# Tuning a nanobody against an ABM domain protein

The target is an ABM domain-containing protein from Myxococcota, and the sequence used here may be just one domain of it.

Target sequence: MANMVIAVYRPREGHEARLLEVVREHVPALRRLGLATARPPVVLRAKDGSLLEIFEWVSAEAVEKAHHHPEVQKLWARFEEVCEWTPLGALEEAKVPFSHFDLVEF

Starting nanobody (VHH): QVQLQESGGGLVQAGGSLRLSCAASGSTRFILAMTWYRQAPGKQREWVATMENDGSLTYASSVEGRFTLSRDNAKNTVYLQMNSLKPEDTAVYYCNLEGLFLEYWGQGTQVTVSS

Predicted starting complex, target first:
């Protein structure tokens, strides 16, 4: 069953541009591997500089396959170098009912 | 894939101790946290304690001071040392591993504390 997710990436100091490049590559790579659906991702920027990536996995099995796929592991290692994975609830935007974000276009 | 095996549950008298183990098999790259939960019959699942990948430890107030998390990286195993057990600690204890975009659950181990 397909599954929508919201990932939050808080850039490490000085790595904002590198994070943006990795995010640009992420869903396209997952789609080429048959792991993400054809639904276009939505990428947002929060006030603190964090990026939100909203996208759809093909299935729970696809997520499991991603964890063991060498190409995905290399890509996620790049994320690990440039950001921290943080809870959605840590964003100030998560504390108000009508949050605004900047849309990120590639 | 990762598979979790809990062990160490059992029957113990109030005031006693048990040590639960959660052994992970398979690749644990990109695992962010390990959490123990418990669920007593007819109750909602309750968070007990979390070990984050950086070694940070947090505990529910109901168990703080009595329960201690530790790990053995060589065995890829996390332990929950439960001391000063009370009847209200009776529950099935579940191990949870959180990774990127997924989580893994063990099947649980029963802990029963008699008064």
């Amino acid at each position: 069953m397909a599954n929508m997710v919201i990932a939050v990436y808080r850039p490490r100091e000085g790595h904002e541009a590198r994070l943006l490049e990795v995010v640009r590559e992420h869903v396209p790579a997952l789609r080429r591997l048959g792991l993400a659906t054809a639904r276009p991702p939505v990428v947002l920027r929060a006030k603190d500089g964090s990026l939100l990536e909203i996208f759809e996995w093909v299935s729970a099995e696809a997520v499991e396959k991603a964890h063991h796929h060498p190409e995905v592991q290399k890509l996620w290692a790049r994320f690990e170098e440039v950001c921290e994975w943080t809870p959605l609830g840590a964003l100030e935007e998560a504390k108000v009912p009508f949050s605004h974000f900047d849309l990120v276009e590639f | 894939q990762v598979q979790l095996q809990e062990s160490g549950g059992g029957l113990v008298q109030a005031g006693g101790s048990l040590r639960l183990s959660c052994a992970a098999s398979g690749s644990t790259r990109f695992i962010l946290a390990m959490t123990w939960y418990r669920q007593a019959p007819g109750k909602q699942r309750e968070w007990v304690a979390t070990m984050e990948n950086d070694g940070s430890l947090t505990y529910a107030s109901s168990v703080e001071g009595r329960f201690t998390l530790s790990r053995d990286n060589a065995k890829n195993t996390v332990y929950l040392q439960m001391n000063s057990l009370k009847p209200e600690d009776t529950a099935v204890y579940y191990c949870n591993l959180e990774g990127l975009f997924l989580e893994y659950w063990g099947q649980g181990t029963q802990v029963t504390v008699s008064s």

The site combines helices and strands of the target. The strands supply Val5, Ala7, Tyr9, Phe55, Trp57 and Trp85, a largely nonpolar set. The helices add His26, Val63, His67, His68, Gln73, Trp76 and Ala77, along with the acidic Glu64 and Glu80. The nanobody approaches mainly through its CDR1 and CDR3 loops. Numbering is sequential along each chain and follows no antibody scheme.

All structures and effects on binding are computed, and none has been tested experimentally. Each round alters the parent, meaning the best design so far, and is compared with it.

## Round 1

Changing leucine 100 to glycine in the nanobody's CDR3 is predicted to weaken binding greatly. Leu100 rests against the target's Trp76 and Trp85, and its backbone hydrogen-bonds to target His67. The variant has no reliable modeled pose. Glycine removes the side chain and loosens the backbone, so it probably costs both nonpolar contact and loop shape.

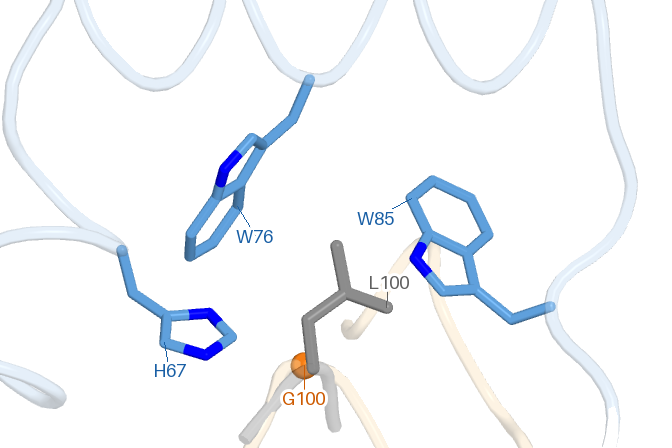
Leucine 100 to glycine near target His67, Trp76 and Trp85, with the old side chain in gray, the new residue in orange and target residues in blue. Here and below, any dashes link polar atoms that lie close in one sampled model; the description keeps to bonds found in a majority of the models.

## Round 2

Leucine 32 to proline, leucine 100 to phenylalanine and phenylalanine 101 to asparagine together give a far poorer predicted binder. In the parent, Leu32 of CDR1 touches target Trp85, while Phe101 of CDR3 nestles among target Val5, Ala7, His26, Phe55, Trp57 and Trp76. A small polar amide seems ill suited to that pocket, but the variant cannot be placed with confidence, and no single change can be blamed.

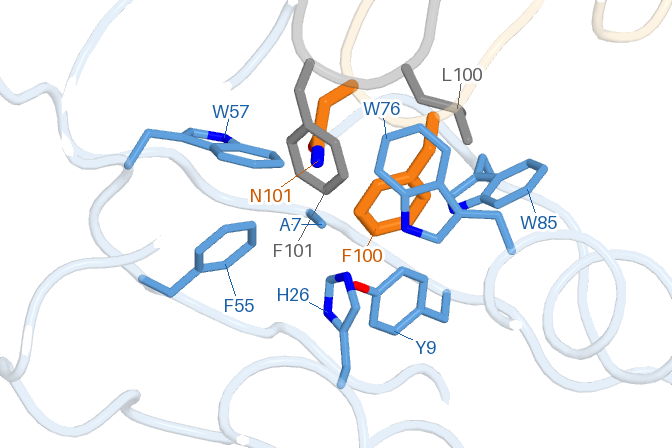
Phenylalanine 101 to asparagine and leucine 100 to phenylalanine, with target Phe55, Trp57, Trp76 and Trp85.

## Round 3

Phenylalanine 30 to lysine, in CDR1, is strongly disfavored by the calculation. The parent's ring lies against target Gln73, Trp76 and Ala77, whereas the variant finds no dependable pose. A flexible, charged chain is probably a poor substitute for a flat face beside the target's tryptophan.

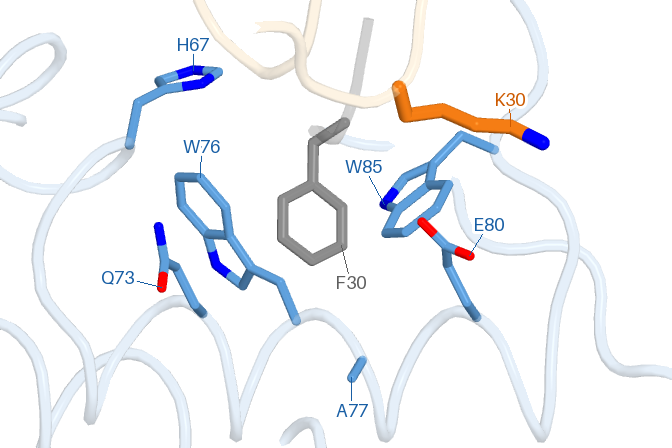
Phenylalanine 30 to lysine near target Gln73, Trp76 and Ala77.

## Round 4

With leucine 102 to threonine, in CDR3, predicted binding is improved. Threonine keeps leucine's contacts with target Val63 and His67, and the neighboring nanobody Phe101 now reaches Val63 too. The shorter side chain may let the loop settle more snugly. This variant becomes the parent.

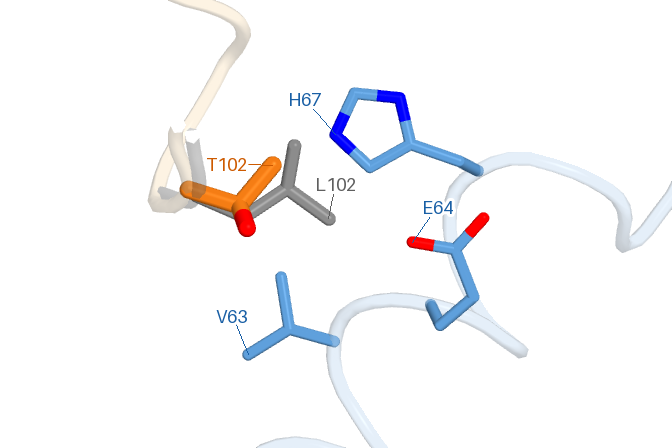
Leucine 102 to threonine beside target Val63, Glu64 and His67.

## Round 5

Leucine 100 to valine is predicted to weaken binding. Valine retains the backbone hydrogen bond to target His67 and still touches both Trp76 and Trp85. Elsewhere, nanobody Phe30 gains contact with target Glu80, while Phe101 loses target Val63. Valine is shorter and branches closer to the backbone, so it may fill the space less well.

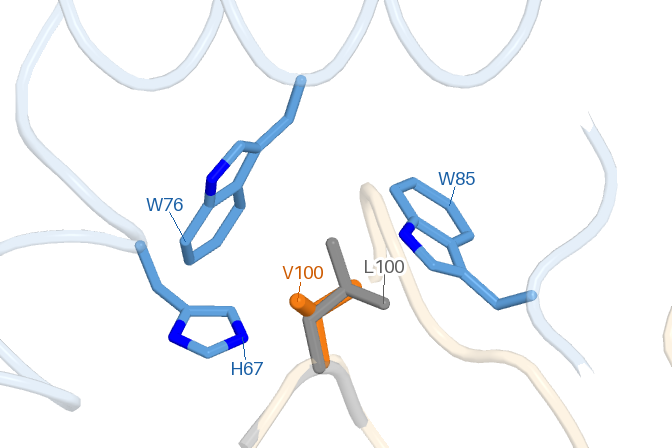
Leucine 100 to valine with target His67, Trp76 and Trp85.

## Round 6

Threonine 28 to isoleucine, in CDR1, leaves predicted binding essentially unchanged. Thr28 has no consistent partner in this parent. Isoleucine reaches target His67, but the nanobody's Thr102 loses touch with that same residue. One contact appears to be traded for another, and the parent stays.

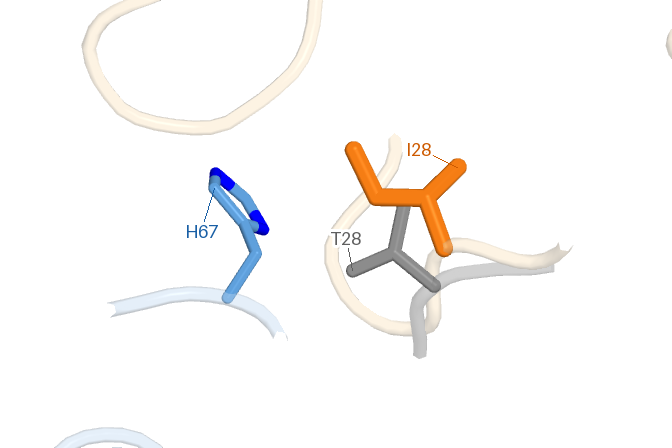
Threonine 28 to isoleucine next to target His67.

## Round 7

For leucine 100 to methionine, the predicted effect is negative. Methionine preserves the backbone hydrogen bond and the contacts with target Trp76 and Trp85, and also leans on target His67. The contacts alone do not explain the loss, though a flexible, unbranched chain may cost more to hold in place.

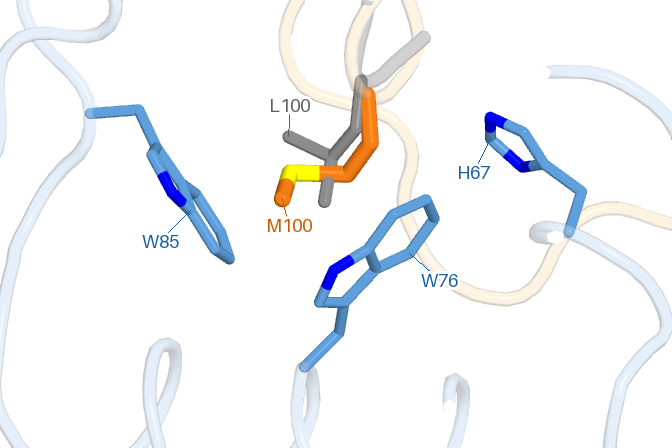
Leucine 100 to methionine with target His67, Trp76 and Trp85.

## Round 8

Combining threonine 28 to isoleucine, leucine 32 to threonine and threonine 102 to glutamate sharply reduces predicted binding. No trustworthy pose emerges. Ile28 is neutral alone, which casts suspicion on the other changes. Thr32 offers less nonpolar surface to target Trp85, and Glu102 would bring negative charge beside target Val63 and near Glu64. Either could be responsible.

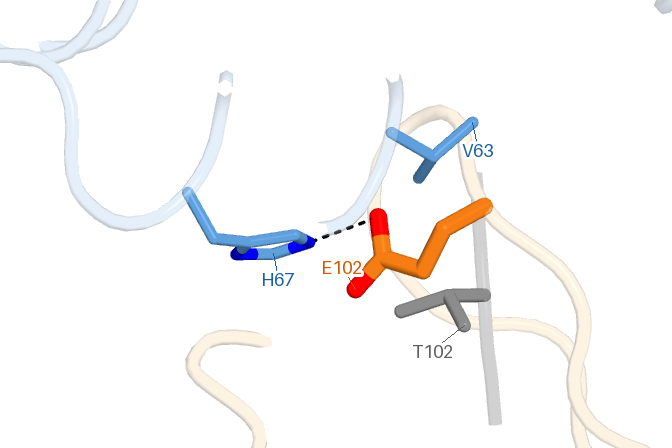
Threonine 102 to glutamate near target Val63 and His67.

## Round 9

Arginine 29 to isoleucine, phenylalanine 30 to leucine and leucine 32 to valine, all in CDR1, make a much poorer predicted binder. Arg29's salt bridge with target Glu80 disappears, and Ile29 meets target His67 instead. Leu30 contacts target Trp85 in place of Gln73, Trp76 and Ala77, while Val32 only grazes Trp85. Nanobody Asp54 also comes close to the like-charged target Glu84. The loop seems to sit differently, though the individual effects cannot be separated.

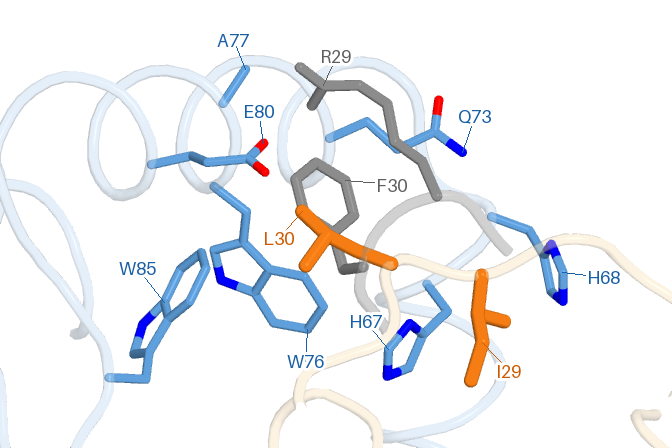
Phenylalanine 30 to leucine and arginine 29 to isoleucine, with target His67, Trp76, Glu80 and Trp85.

## Round 10

Glutamate 52 to arginine, in CDR2, is favored by the calculation. Neither side chain makes a consistent contact with the target, so direct interactions do not account for the gain. One possibility is that swapping negative charge for positive suits the target's acidic residues at a distance. Arg52 joins Thr102 in the new parent.

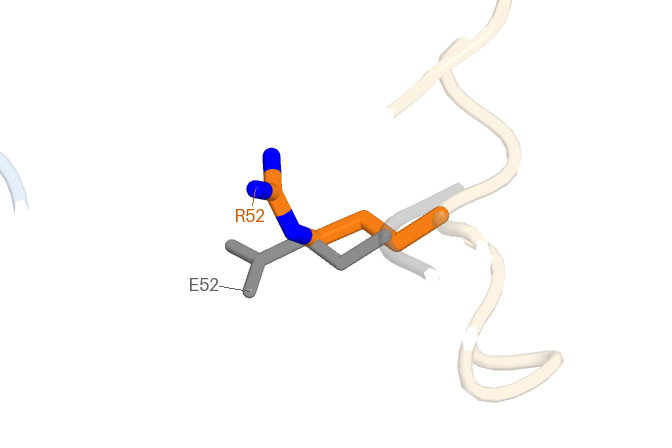
Glutamate 52 to arginine, with no target residue close enough to be drawn.

## Round 11

Predicted binding is reduced by leucine 100 to proline. The backbone hydrogen bond to target His67 survives, and the ring touches His67, Trp76 and Trp85. Nanobody Phe30 also gains contact with target Trp85. As with valine and methionine, keeping the same partners is not enough, which suggests that leucine's particular shape matters.

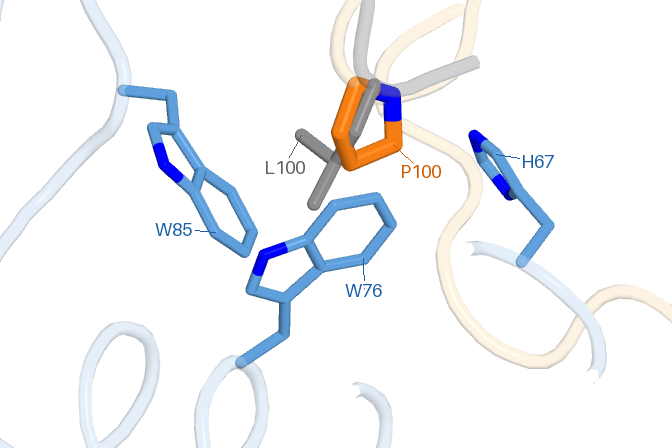
Leucine 100 to proline with target His67, Trp76 and Trp85.

## Round 12

Glycine 99 to serine, leucine 100 to phenylalanine and phenylalanine 101 to leucine are together predicted to weaken binding severely. The parent's Gly99 just brushes target His67, and the variant's pose is uncertain. Exchanging the next two residues preserves their combined composition but may put each shape in a space suited to the other. Serine could also restrict the CDR3 backbone.

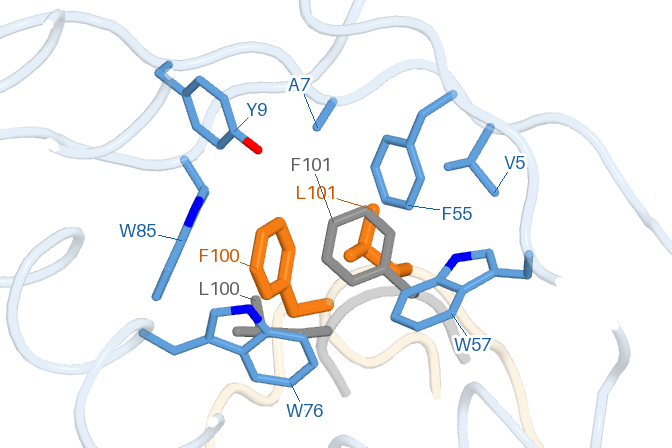
Phenylalanine 101 to leucine and leucine 100 to phenylalanine, with target Phe55, Trp57, Trp76 and Trp85.

## Round 13

The calculation strongly disfavors the trio of leucine 100 to tryptophan, phenylalanine 101 to leucine and tyrosine 104 to arginine. The parent's Tyr104, in CDR3, lies against target Glu64 and hydrogen-bonds to it. Arginine could in principle pair with that acid, but no convincing pose is found. Crowding at nanobody position 100 and an underfilled pocket around 101 are plausible causes, although neither is isolated.

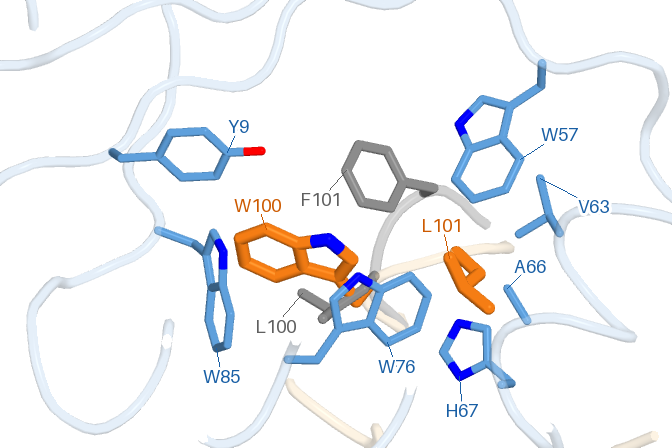
Phenylalanine 101 to leucine and leucine 100 to tryptophan, laid onto the parent's pose near target Trp57, His67, Trp76 and Trp85.

## Round 14

Arginine 29 to leucine has a negative predicted effect. Leucine touches target Gln73 but cannot replace the salt bridge to Glu80. Nanobody Thr28, which contacts target His67 in the current parent, also loses that contact. A nonpolar touch apparently does not compensate for the charge pair.

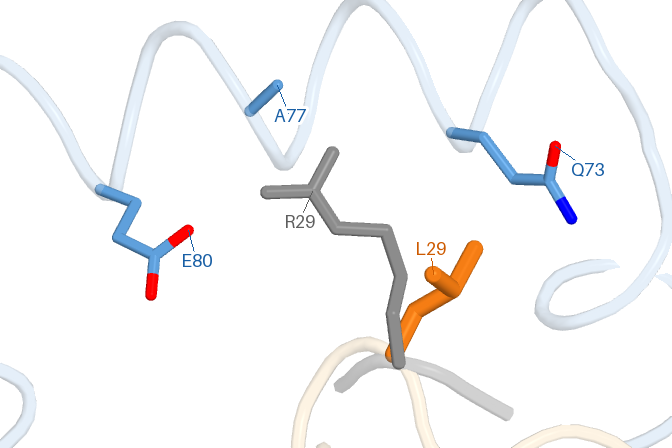
Arginine 29 to leucine near target Gln73, Ala77 and Glu80.

## Round 15

Changing phenylalanine 30 to tyrosine yields a poorer predicted binder. Tyrosine keeps target Trp76, gains Trp85 and hydrogen-bonds to the backbone of Ala77, but gives up packing against Gln73, Ala77 and Glu80. Nanobody Thr28 loses both its hydrogen bond and its packing with target His67. Accommodating the hydroxyl may shift the ring at a cost the new bond does not repay.

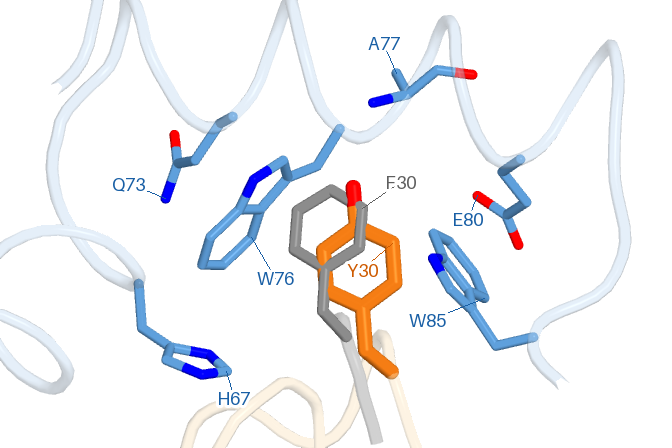
Phenylalanine 30 to tyrosine with target Gln73, Trp76, Ala77 and Trp85.

## Round 16

Arginine 29 to serine reduces predicted binding. The salt bridge to target Glu80 is gone, and serine makes only glancing contact with target His67. Nanobody Thr28 lets go of His67, and Tyr104 no longer lies against target Glu64. With both a polar and a nonpolar replacement disfavored, arginine's charge and reach are the likely assets.

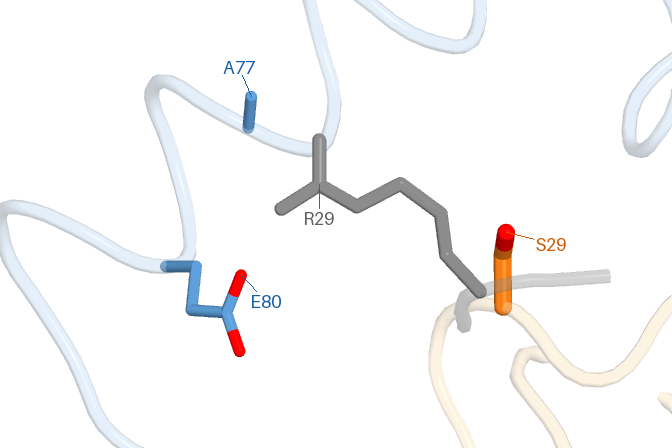
Arginine 29 to serine near target Ala77 and Glu80.

## Round 17

For glycine 26 to phenylalanine, in CDR1, the predicted effect is strongly negative. Glycine scarcely reaches target His68, whereas the new ring rests on it, and the nanobody's framework Gln3 gains a hydrogen bond to target Glu64. However, nanobody Thr28 and Thr102 both lose target His67. The bulky ring may displace the loops, or CDR1 may need a backbone conformation that glycine adopts most easily.

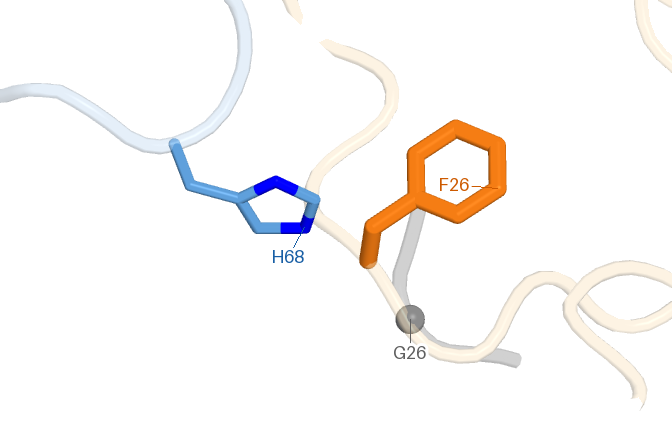
Glycine 26 to phenylalanine beside target His68.

## Round 18

Arginine 29 to histidine, phenylalanine 101 to glutamine and tyrosine 104 to histidine together lower predicted binding by a wide margin. The variant has no well-defined pose. The changes remove the arginine that pairs with target Glu80, the ring in the nonpolar pocket and the hydroxyl available to target Glu64. Their separate costs are unknown.

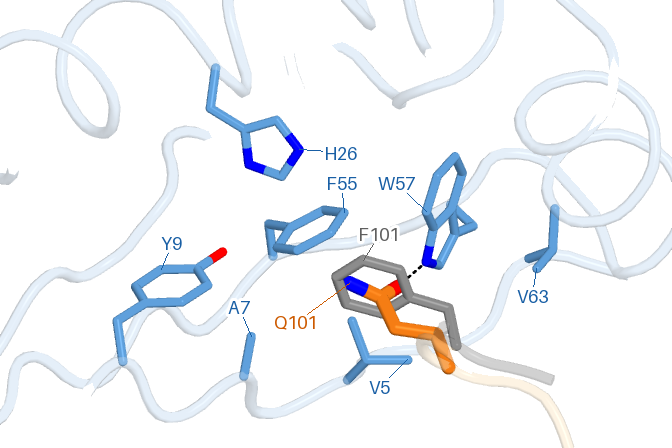
Phenylalanine 101 to glutamine among target Val5, Ala7, His26, Phe55 and Trp57.

## Round 19

Phenylalanine 30 to tryptophan, isoleucine 31 to alanine and asparagine 53 to lysine are together predicted to strengthen binding. Trp30 keeps target Gln73, Trp76 and Ala77, drops Glu80 and extends to His67 and Trp85. In CDR2, Lys53 forms a salt bridge with target Glu80, where asparagine had no regular partner. Nanobody position 31 makes no consistent contact before or after, and Thr28 and Thr102 lose target His67. The broader ring and the added charge pair are both plausible contributors, but neither is tested alone. All three changes are kept.

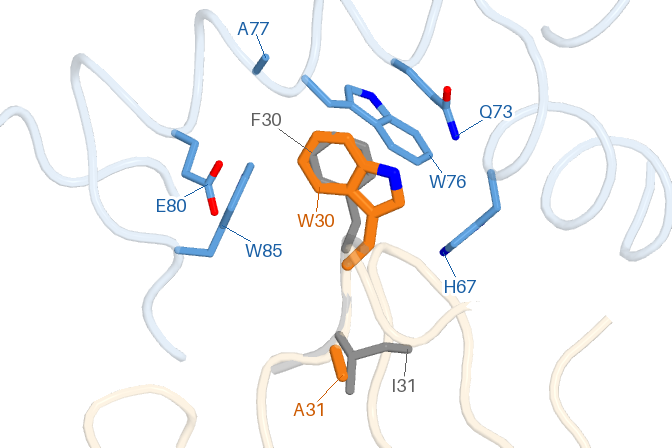
Phenylalanine 30 to tryptophan and isoleucine 31 to alanine, with target His67, Gln73, Trp76, Ala77 and Trp85.

## The resulting design

The best design is that of round 19, carrying Trp30, Ala31, Arg52, Lys53 and Thr102. It is a far better predicted binder than the starting nanobody, and its interface is modeled with confidence.

Final sequence: QVQLQESGGGLVQAGGSLRLSCAASGSTRWALAMTWYRQAPGKQREWVATMRKDGSLTYASSVEGRFTLSRDNAKNTVYLQMNSLKPEDTAVYYCNLEGLFTEYWGQGTQVTVSS

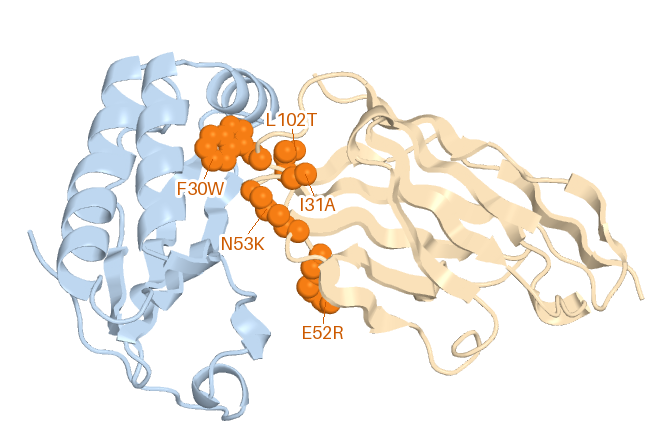
The whole final complex, with the target in pale blue, the nanobody in pale orange and side chains that differ from the start as orange spheres.

## What this target wants

The predictions favor a well-fitted nonpolar core supplied by CDR3. Nanobody Leu100 lies against target Trp76 and Trp85 and is preferred to glycine, valine, methionine and proline. Phe101 occupies the pocket around target Phe55 and Trp57. Every variant lacking it is strongly disfavored, although each carries other changes too. Beside target Val63, threonine is preferred to leucine at nanobody position 102.

In CDR1, they favor a broad aromatic face at position 30, either phenylalanine or, in the final combination, tryptophan. Leu32 maintains contact with target Trp85. Around this core, positive charge appears helpful: nanobody Arg29 and Lys53 pair with target Glu80, and Arg52 improves predicted binding without a steady contact. Nanobody Tyr104 and framework Gln1 engage target Glu64.

The calculations argue against lysine or tyrosine at nanobody position 30, loss of the charge at 29, a bulky ring at 26 and, more tentatively, polar replacements at 101. An added contact is not enough in itself, because several variants gain one and still bind no better in the predictions.